# Interface edits in a minibinder against a clostridial BclA domain

The target was a BclA C-terminal domain-containing protein from an unclassified Clostridium.

Target sequence: MGPCTSNRPLAICTAPCNGGGNGGAGFTDYAYIYNLGEQEVEKGTDVKFSNNEILSGGITHTPGEEEIALAKAGVYYIEYYAYAQTPTQFGLYLDGNLISVSTVYSQGNSAAPIMGMAIVRIANPGDLTLRLIDTAGMSTTLMDDKPATSDIDSVTASIVIIRIAD

Starting binder sequence: RKREEITYPANITEEQLEQLYKEAEKNGITGERITYEEFKALNDKYPYGFQQIIKNEKGEKAVLTYDAKKDTVSLRI

This is the structural model for those sequences.
Amino acid sequence: MGPCTSNRPLAICTAPCNGGGNGGAGFTDYAYIYNLGEQEVEKGTDVKFSNNEILSGGITHTPGEEEIALAKAGVYYIEYYAYAQTPTQFGLYLDGNLISVSTVYSQGNSAAPIMGMAIVRIANPGDLTLRLIDTAGMSTTLMDDKPATSDIDSVTASIVIIRIAD
Amino acid sequence: RKREEITYPANITEEQLEQLYKEAEKNGITGERITYEEFKALNDKYPYGFQQIIKNEKGEKAVLTYDAKKDTVSLRI
């Protein structure tokens, strides 16, 4: 009964080589994507992101576009930020459909930040967007409210995406 | 060639609002606009600020902004 020797097609799987694989020490699918500069966003449309800081695994994005492609189903941690001229309501959409009301956040002030965060199940691959669901009037402006003397531009919107589980 | 931003204190007059619309028109941006009465209604409805758009057929825009923190109304082309 030679269990695992492959030359007699039995393989003695005695290679207890602990973790012959990569110990799975971290996440493989993540992204940090942001916008620099002012951007007018009309009510009911999506935020464009000008830059990719980090893209890994099945998360991709083309600078200047709204869509962030998620190639894998799974459970995702997503955090977003915007600094906007008018009161705003944002939410996360997948292929044009609101993912969950739990991704919807509002703030009611002018020239102020808004943050949203959620852990969501994405059942099917698709394009993620950050949508301006509503605002006061017809649009808002994402803006850099840095001190007037600063030579360093500030992020006007950003999104962090981590696939934390299958 | 015109550009920039024309700004008034938020308690603009009807004449001042008309001046903002004329500036948009000078830059070829002639679209649907709100009356002075509608502007005041928006200002009352949205005390923390709002934006309206005037857009021509080419999609070029002028953006009218009430900024509640600065207490101003401005037009940006």
């Amino acid at each position: 009964m030679g269990p695992c020797t492959s030359n007699r097609p039995l393989a003695i799987c005695t290679a207890p080589c602990n973790g012959g694989g990569n110990g799975g020490a971290g996440f493989t699918d993540y992204a940090y994507i942001y916008n620099l500069g002012e951007q007018e966003v009309e009510k009911g449309t999506d935020v464009k992101f000008s830059n990719n800081e980090i893209l890994s695994g099945g998360i991709t994005h083309t600078p200047g576009e709204e869509e962030i492609a998620l190639a894998k189903a799974g459970v995702y941690y997503i955090e977003y930020y915007a600094y906007a001229q008018t009161p705003t309501q944002f939410g996360l959409y997948l292929d044009g459909n609101l993912i969950s009301v739990s991704t919807v956040y509002s703030q009611g002030n002018s020239a102020a930040p808004i943050m949203g965060m959620a852990i969501v199940r994405i059942a099917n691959p698709g394009d993620l967007t950050l949508r301006l669901i509503d605002t006061a009037g017809m649009s808002t402006t994402l803006m850099d409210d840095k001190p007037a003397t600063s030579d360093i531009d500030s992020v006007t919107a950003s999104i962090v995406i981590i696939r934390i589980a299958d | 060639r015109k550009r920039e931003e024309i700004t008034y204190p938020a308690n603009i007059t009807e004449e001042q609002l008309e001046q903002l619309y004329k500036e948009a028109e000078k830059n070829g941006i002639t679209g649907e606009r709100i009356t002075y009465e509608e502007f005041k209604a928006l200002n009352d409805k949205y005390p923390y600020g709002f934006q309206q758009i005037i857009k021509n057929e080419k999609g070029e825009k002028a953006v009218l902004t009430y900024d509640a923190k600065k207490d101003t109304v401005s037009l940006r082309i």

All structures and binding effects reported here are computed predictions, not measurements.

## 1. I53F, V63I and S74T

In the starting binder, the first reference, Ile53 on strand 2 lay against target Glu40, Glu42, Met138 and Ser139. Binder Val63 on strand 3 grazed target Glu40, and Ser74 on strand 4 made no lasting contact. The predicted effect of I53F, V63I and S74T on binding was favorable, and this mutant became the reference.

Phe53 retained the old contacts except Glu40, which Ile63 now covered, while Thr74 stayed unengaged. The larger side chains may have filled this patch better, but no edit was isolated.

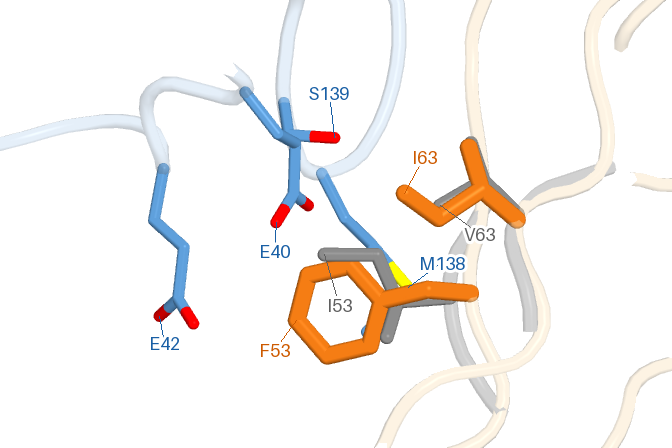
I53F and V63I, with old side chains in gray, new ones in orange, and target Glu40, Glu42, Met138 and Ser139 in blue. Each close-up shows one of several predicted models, with close polar atoms joined by dashes; a bond that most other predictions lack is treated as absent in the text.

## 2. Q51A

Binder Gln51 on strand 2 paired its backbone with those of target Ala136 and Met138, and hydrogen-bonded to Ser139, Thr141 and the Thr140 backbone. The computed effect of Q51A on binding, judged against the reference, was a large reduction, and the edit was dropped.

The mutant could not be placed reliably on the target. Alanine lacks the amide and reach of glutamine, so a polar anchor was probably lost.

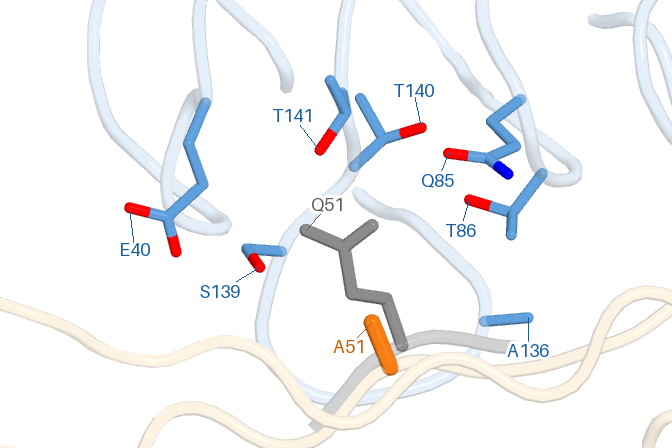
Q51A laid onto the reference pose, near target Ala136, Ser139, Thr140 and Thr141.

## 3. Y48Q, K61Y and D67N

Binder loop residue Tyr48 rested on target Asn109 and bonded through its backbone to Ser110. On binder strand 3, Lys61 formed salt bridges with target Glu40 and Glu42, and Asp67 brushed target Gln85 and Ser110. For the Y48Q, K61Y and D67N mutant, the interface was predicted to bind far worse, and the reference stood.

No dependable complex emerged. Removing a positive charge beside the glutamates was a plausible cause, although the other edits may have contributed.

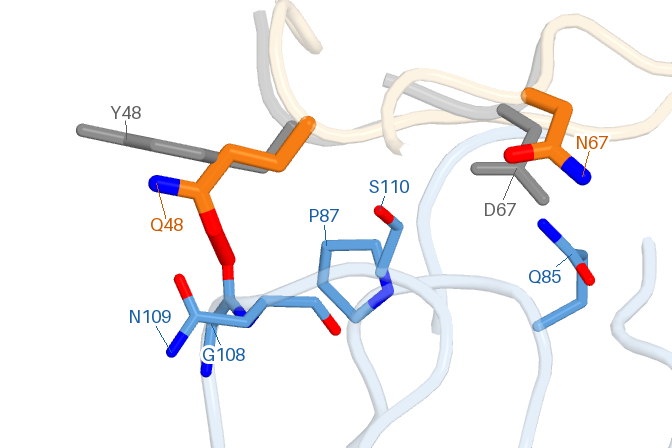
Y48Q and D67N with target Gln85, Pro87, Asn109 and Ser110.

## 4. Q52H, F53E and A68S

Binder Gln52 on strand 2 hydrogen-bonded to the backbone of target Met138, Phe53 covered target Glu42, Met138 and Ser139, and loop residue Ala68 grazed target Ser110. With Q52H, F53E and A68S, predicted binding went down sharply, and none of the edits was kept.

The bound position was uncertain. Glu53 may have been repelled by target Glu40 and Glu42, but its share of the loss could not be separated.

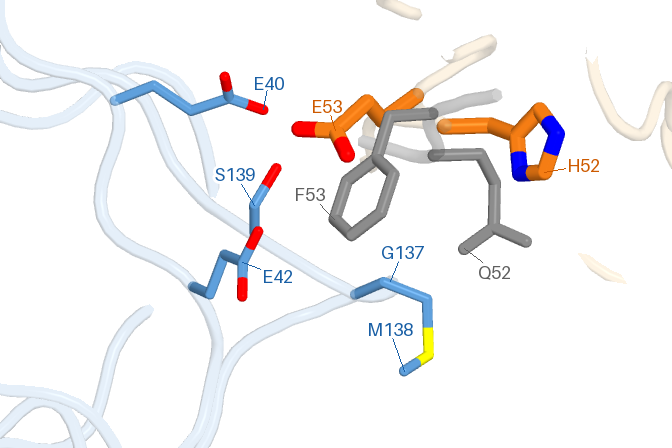
F53E and Q52H with target Glu40, Glu42, Met138 and Ser139.

## 5. F53Y

Binder Phe53 lay against target Glu42, Met138 and Ser139 without hydrogen bonding. The F53Y mutant was expected to bind the target more tightly than the reference, and replaced it.

Tyr53 preserved the packing and added a hydrogen bond to Glu42. A hydroxyl is a good donor for a carboxylate, which probably explained the gain. Elsewhere, binder Asp67 gained a hydrogen bond to target Gln85, and binder Lys61 lost its packing against Glu42.

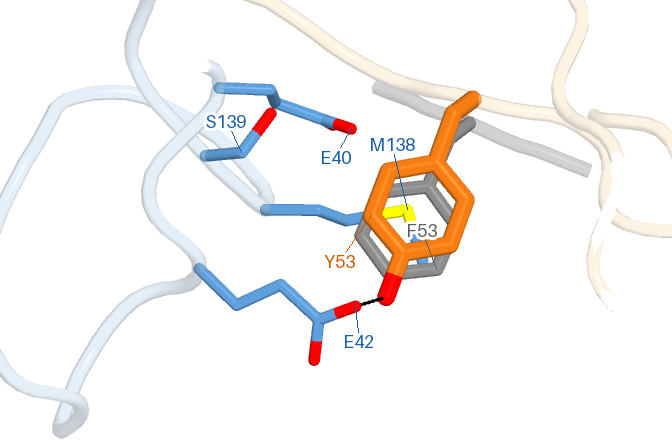
F53Y with target Glu40, Glu42, Met138 and Ser139.

## 6. D67G

Binder Asp67 on strand 3 hydrogen-bonded to target Gln85. The modelled effect of D67G on binding was about neutral, so aspartate was retained.

Gly67 lost that bond and only skimmed target Ser110, while binder Tyr48 and Lys69 exchanged contacts along target Asn109 to Ala111. The Gln85 bond was apparently minor, or was offset by this rearrangement.

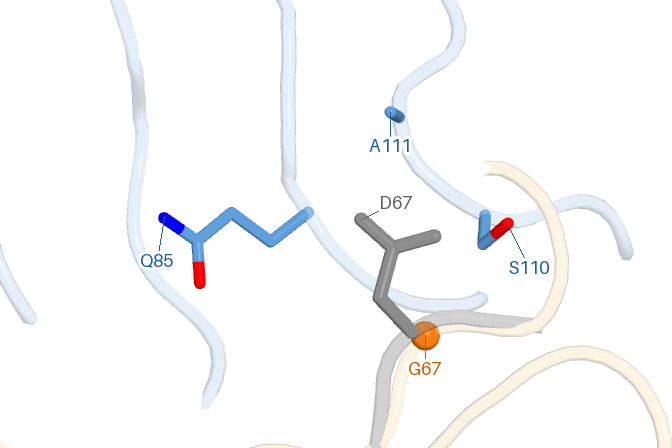
D67G with target Gln85, Ser110 and Ala111.

## 7. G49S, Q51A and Y53I

On binder strand 2, Gly49 lightly touched target Thr86, Pro87, Ser110 and Ala136. Binder Gln51 bonded along the target segment from Ala136 to Thr141, and Tyr53 bonded to target Glu42. Against the reference, the predicted effect of G49S, Q51A and Y53I was a large reduction in binding, and the set was discarded.

No trustworthy placement was found. Q51A had been very damaging alone and could have accounted for this, leaving the effect of Ser49 unknown.

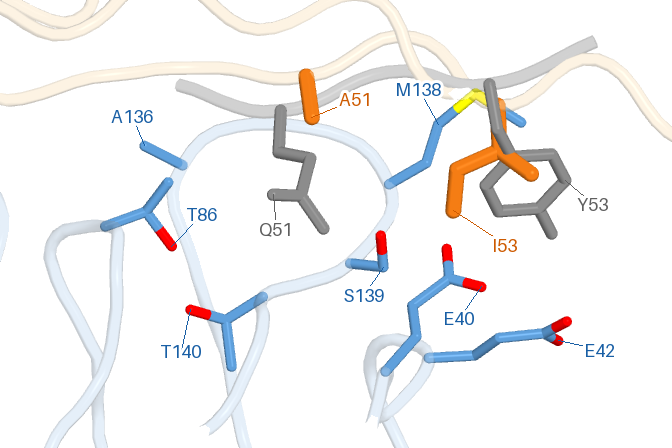
Q51A and Y53I laid onto the reference pose, near target Glu42, Ala136, Met138 and Thr140.

## 8. Y48G, Y53I and T74S

Binder Tyr48 held target Ser110 through backbone hydrogen bonds, Tyr53 bonded to target Glu42, and Thr74 had no regular partner. For the Y48G, Y53I and T74S mutant, the interface was computed to bind far worse, leaving the reference unchanged.

Gly48 kept the backbone bonds, Ile53 regained packing on target Glu40 but lost the Glu42 hydrogen bond, and Ser74 stayed unengaged. These contacts did not clearly explain so large a loss. Glycine may also have loosened the binder loop.

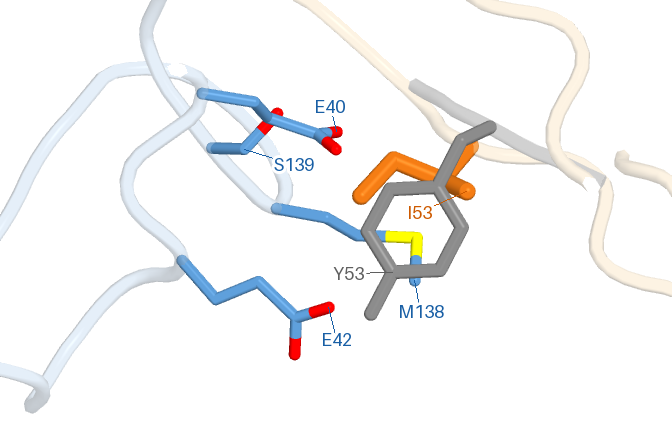
Y53I with target Glu40, Glu42, Met138 and Ser139.

## 9. Q51R, Q52N and Y53I

Binder Gln51, Gln52 and Tyr53 hydrogen-bonded to the target segment around Thr140, the Met138 backbone and Glu42, respectively. With Q51R, Q52N and Y53I, modelled binding fell steeply, and the edits were not adopted.

New contacts could not be assigned with confidence. Arginine may have been too long for the glutamine site and asparagine too short for its backbone partner, but neither was tested alone.

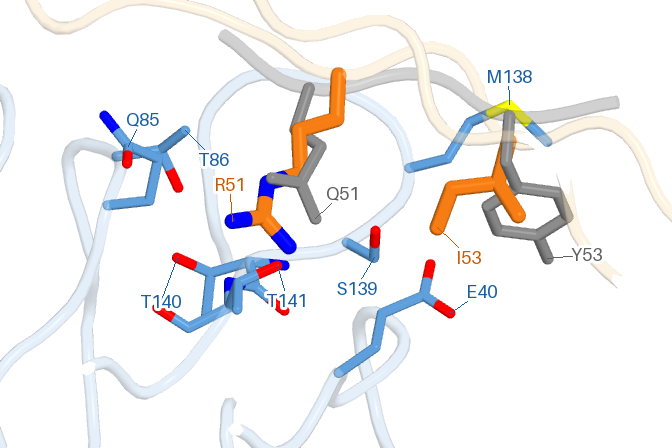
Q51R and Y53I laid onto the reference pose, near target Glu40, Met138, Ser139 and Thr141.

## 10. G49A

Binder Gly49 made only glancing contact with target Thr86, Pro87, Ser110 and Ala136. Compared with the reference, the G49A mutant was expected to bind more tightly, and it became the new reference.

Ala49 settled against Thr86 and Ser110, while binder Tyr48 and Ala68 lost their backbone hydrogen bonds to Ser110. The methyl group probably filled a small gap and may have steadied the strand, outweighing those losses.

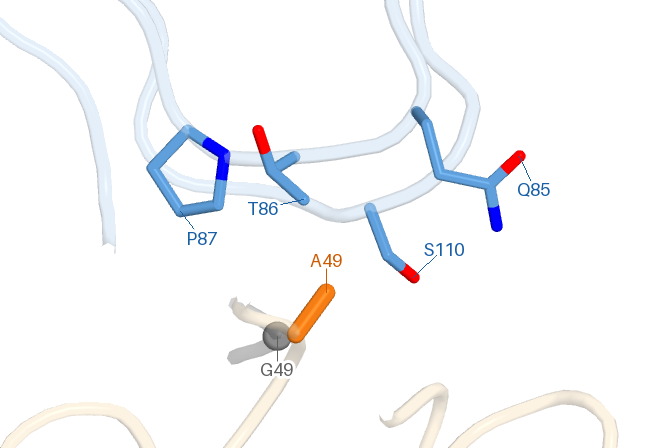
G49A with target Gln85, Thr86, Pro87 and Ser110.

## 11. T65Q

Binder Thr65 on strand 3 rested against target Gln85. The predicted effect of T65Q on binding was detrimental, and threonine stayed.

Gln65 only brushed target Gln85 and Thr141. The short, branched threonine, which suits a strand, probably offered a firmer packing surface than the flexible glutamine.

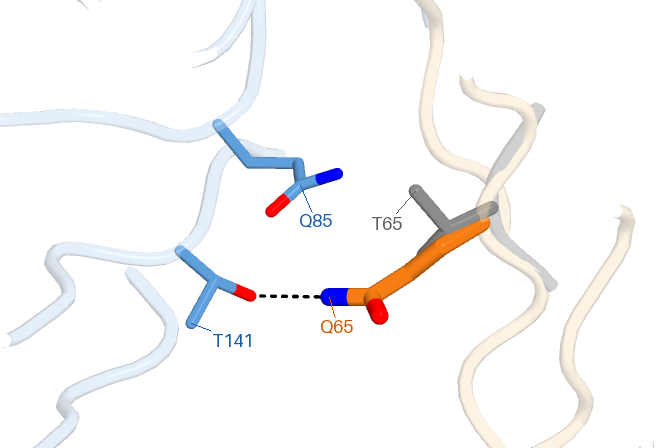
T65Q with target Gln85 and Thr141.

## 12. F50A

Binder Phe50 on strand 2 lay against target Ala136. Judged against the reference, the computed effect of F50A was a reduction in binding, and the edit was dropped.

Ala50 still contacted Ala136, but binder Gln52 lost its hydrogen bond to the backbone of target Met138. The ring may therefore have acted indirectly, by supporting the strand or its neighbouring side chains.

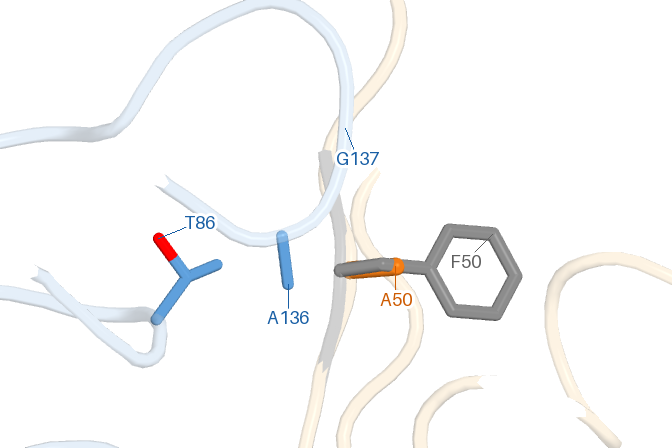
F50A with target Thr86, Ala136 and Gly137.

## 13. A49L

Binder Ala49 sat against target Thr86 and Ser110. For the A49L mutant, the interface was predicted to bind far worse, so alanine was kept.

No reliable bound arrangement was obtained. A gap that accepted a methyl group was probably too shallow for leucine, which would have pushed the strand away from the target.

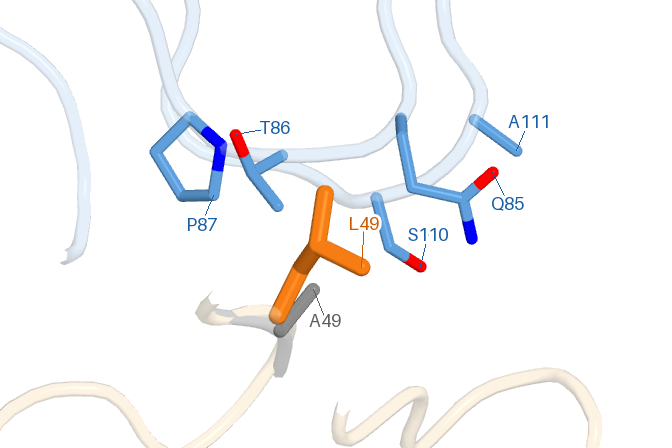
A49L laid onto the reference pose, near target Thr86, Pro87 and Ser110.

## 14. A49G, Q51R and Y53I

Binder Ala49 contacted target Thr86 and Ser110, Gln51 bonded along the target segment around Thr140, and Tyr53 bonded to target Glu42. With A49G, Q51R and Y53I, computed binding went down markedly, and the reference was retained.

The geometry of the complex was unresolved. The set removed a methyl group and a hydroxyl that had each been favored, along with the Gln51 amide, so several losses probably combined.

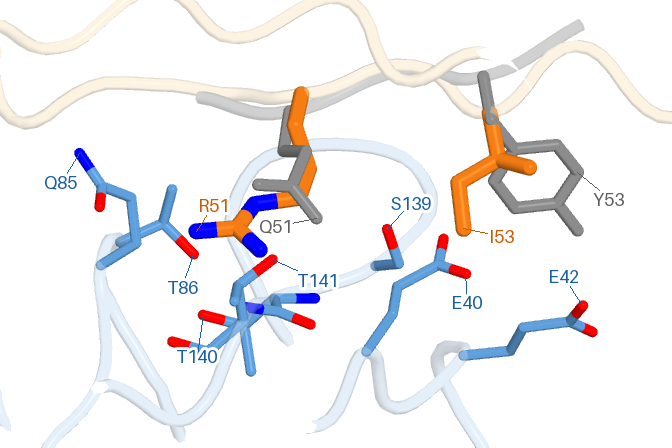
Q51R and Y53I laid onto the reference pose, near target Glu40, Glu42, Ser139 and Thr141.

## 15. A49Q

The methyl group of binder Ala49 lay beside target Thr86 and Ser110. The A49Q mutant was expected to bind far more weakly than the reference and was set aside.

It too lacked a credible placement. Polar glutamine fared as poorly as nonpolar leucine, which pointed to size as the likely limit.

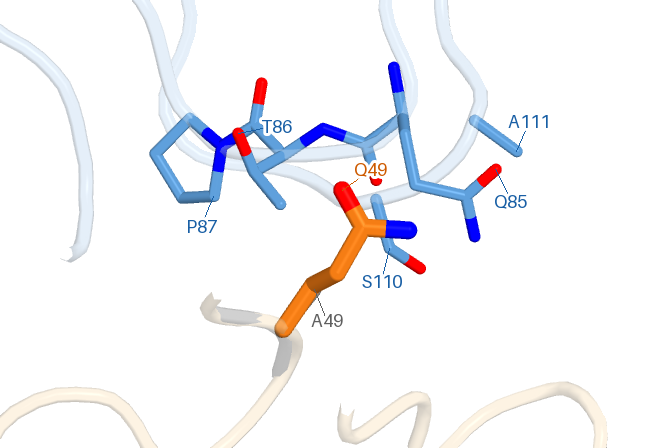
A49Q laid onto the reference pose, near target Thr86, Pro87 and Ser110.

## 16. D67Q

Binder Asp67 formed a hydrogen bond with target Gln85. The predicted effect of D67Q on binding was roughly neutral, and the reference stood.

Gln67 merely grazed Gln85, which bonded to binder Gln51 instead, and binder Lys69 lost its hold on target Ser110. Together with D67G, this suggested that neither the charge nor the hydrogen bond of Asp67 was essential.

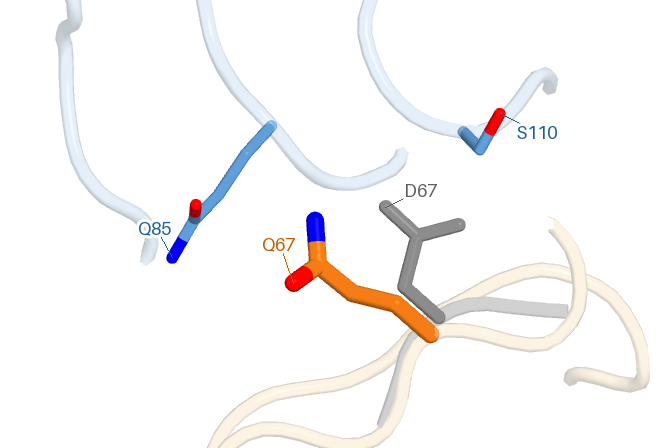
D67Q with target Gln85 and Ser110.

## 17. Q51A

In the reference, now carrying Ala49 and Tyr53, binder Gln51 still hydrogen-bonded to target Ala136, Met138, Ser139, Thr140 and Thr141. The modelled effect of Q51A on binding, judged against this reference, was a large reduction, and glutamine was kept.

Again the binder could not be positioned with confidence. The improved neighbours apparently could not make up for the missing amide.

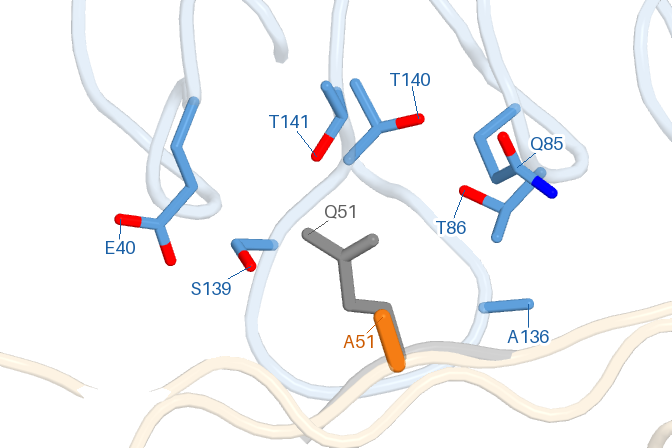
Q51A laid onto the reference pose, near target Ala136, Ser139, Thr140 and Thr141.

## Final design and target preferences

The best design was mutant 10, which carried G49A, I53Y, V63I and S74T relative to the start. It was predicted to bind far better than the starting binder, with moderate confidence in the modelled interface.

Final binder sequence: RKREEITYPANITEEQLEQLYKEAEKNGITGERITYEEFKALNDKYPYAFQQYIKNEKGEKAILTYDAKKDTVTLRI

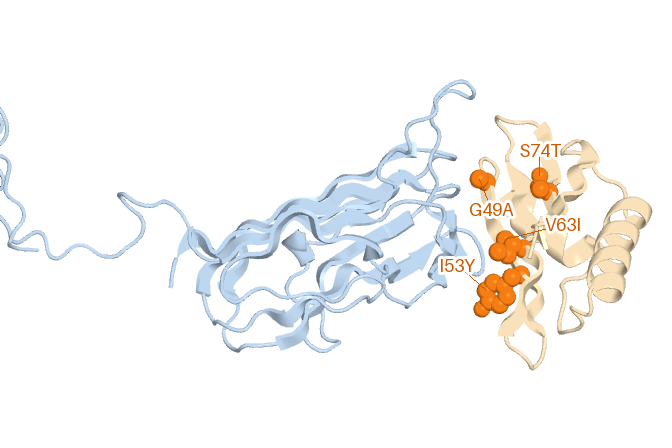
The whole final complex, with the target in pale blue, the binder in pale orange and the side chains that differ from the start as orange spheres.

The predictions favored an interface carried by binder strand 2. Position 51 called for glutamine, whose amide could bond along target Ser139 to Thr141. Position 49 did best with alanine, just large enough to meet target Thr86 and Ser110. Position 53 did best with tyrosine, which combined packing on target Met138 and Ser139 with a hydrogen bond to Glu42. Phenylalanine was preferred to alanine at binder position 50, and compact threonine to glutamine at 65, whereas position 67 tolerated both replacements tried alone.

The favored binder also placed Ile63 against target Glu40, bonded Gln52 to the target Met138 backbone, and met the target's acidic Glu38, Glu40 and Glu42 with its own Lys55, Lys61 and Arg76, although none of these was tested in isolation. The predictions argued most clearly against removing Gln51 or placing a bulky residue at 49. Less directly, the combined edits cautioned against an acid at 53, glycine at 48 and loss of the positive charge at 61.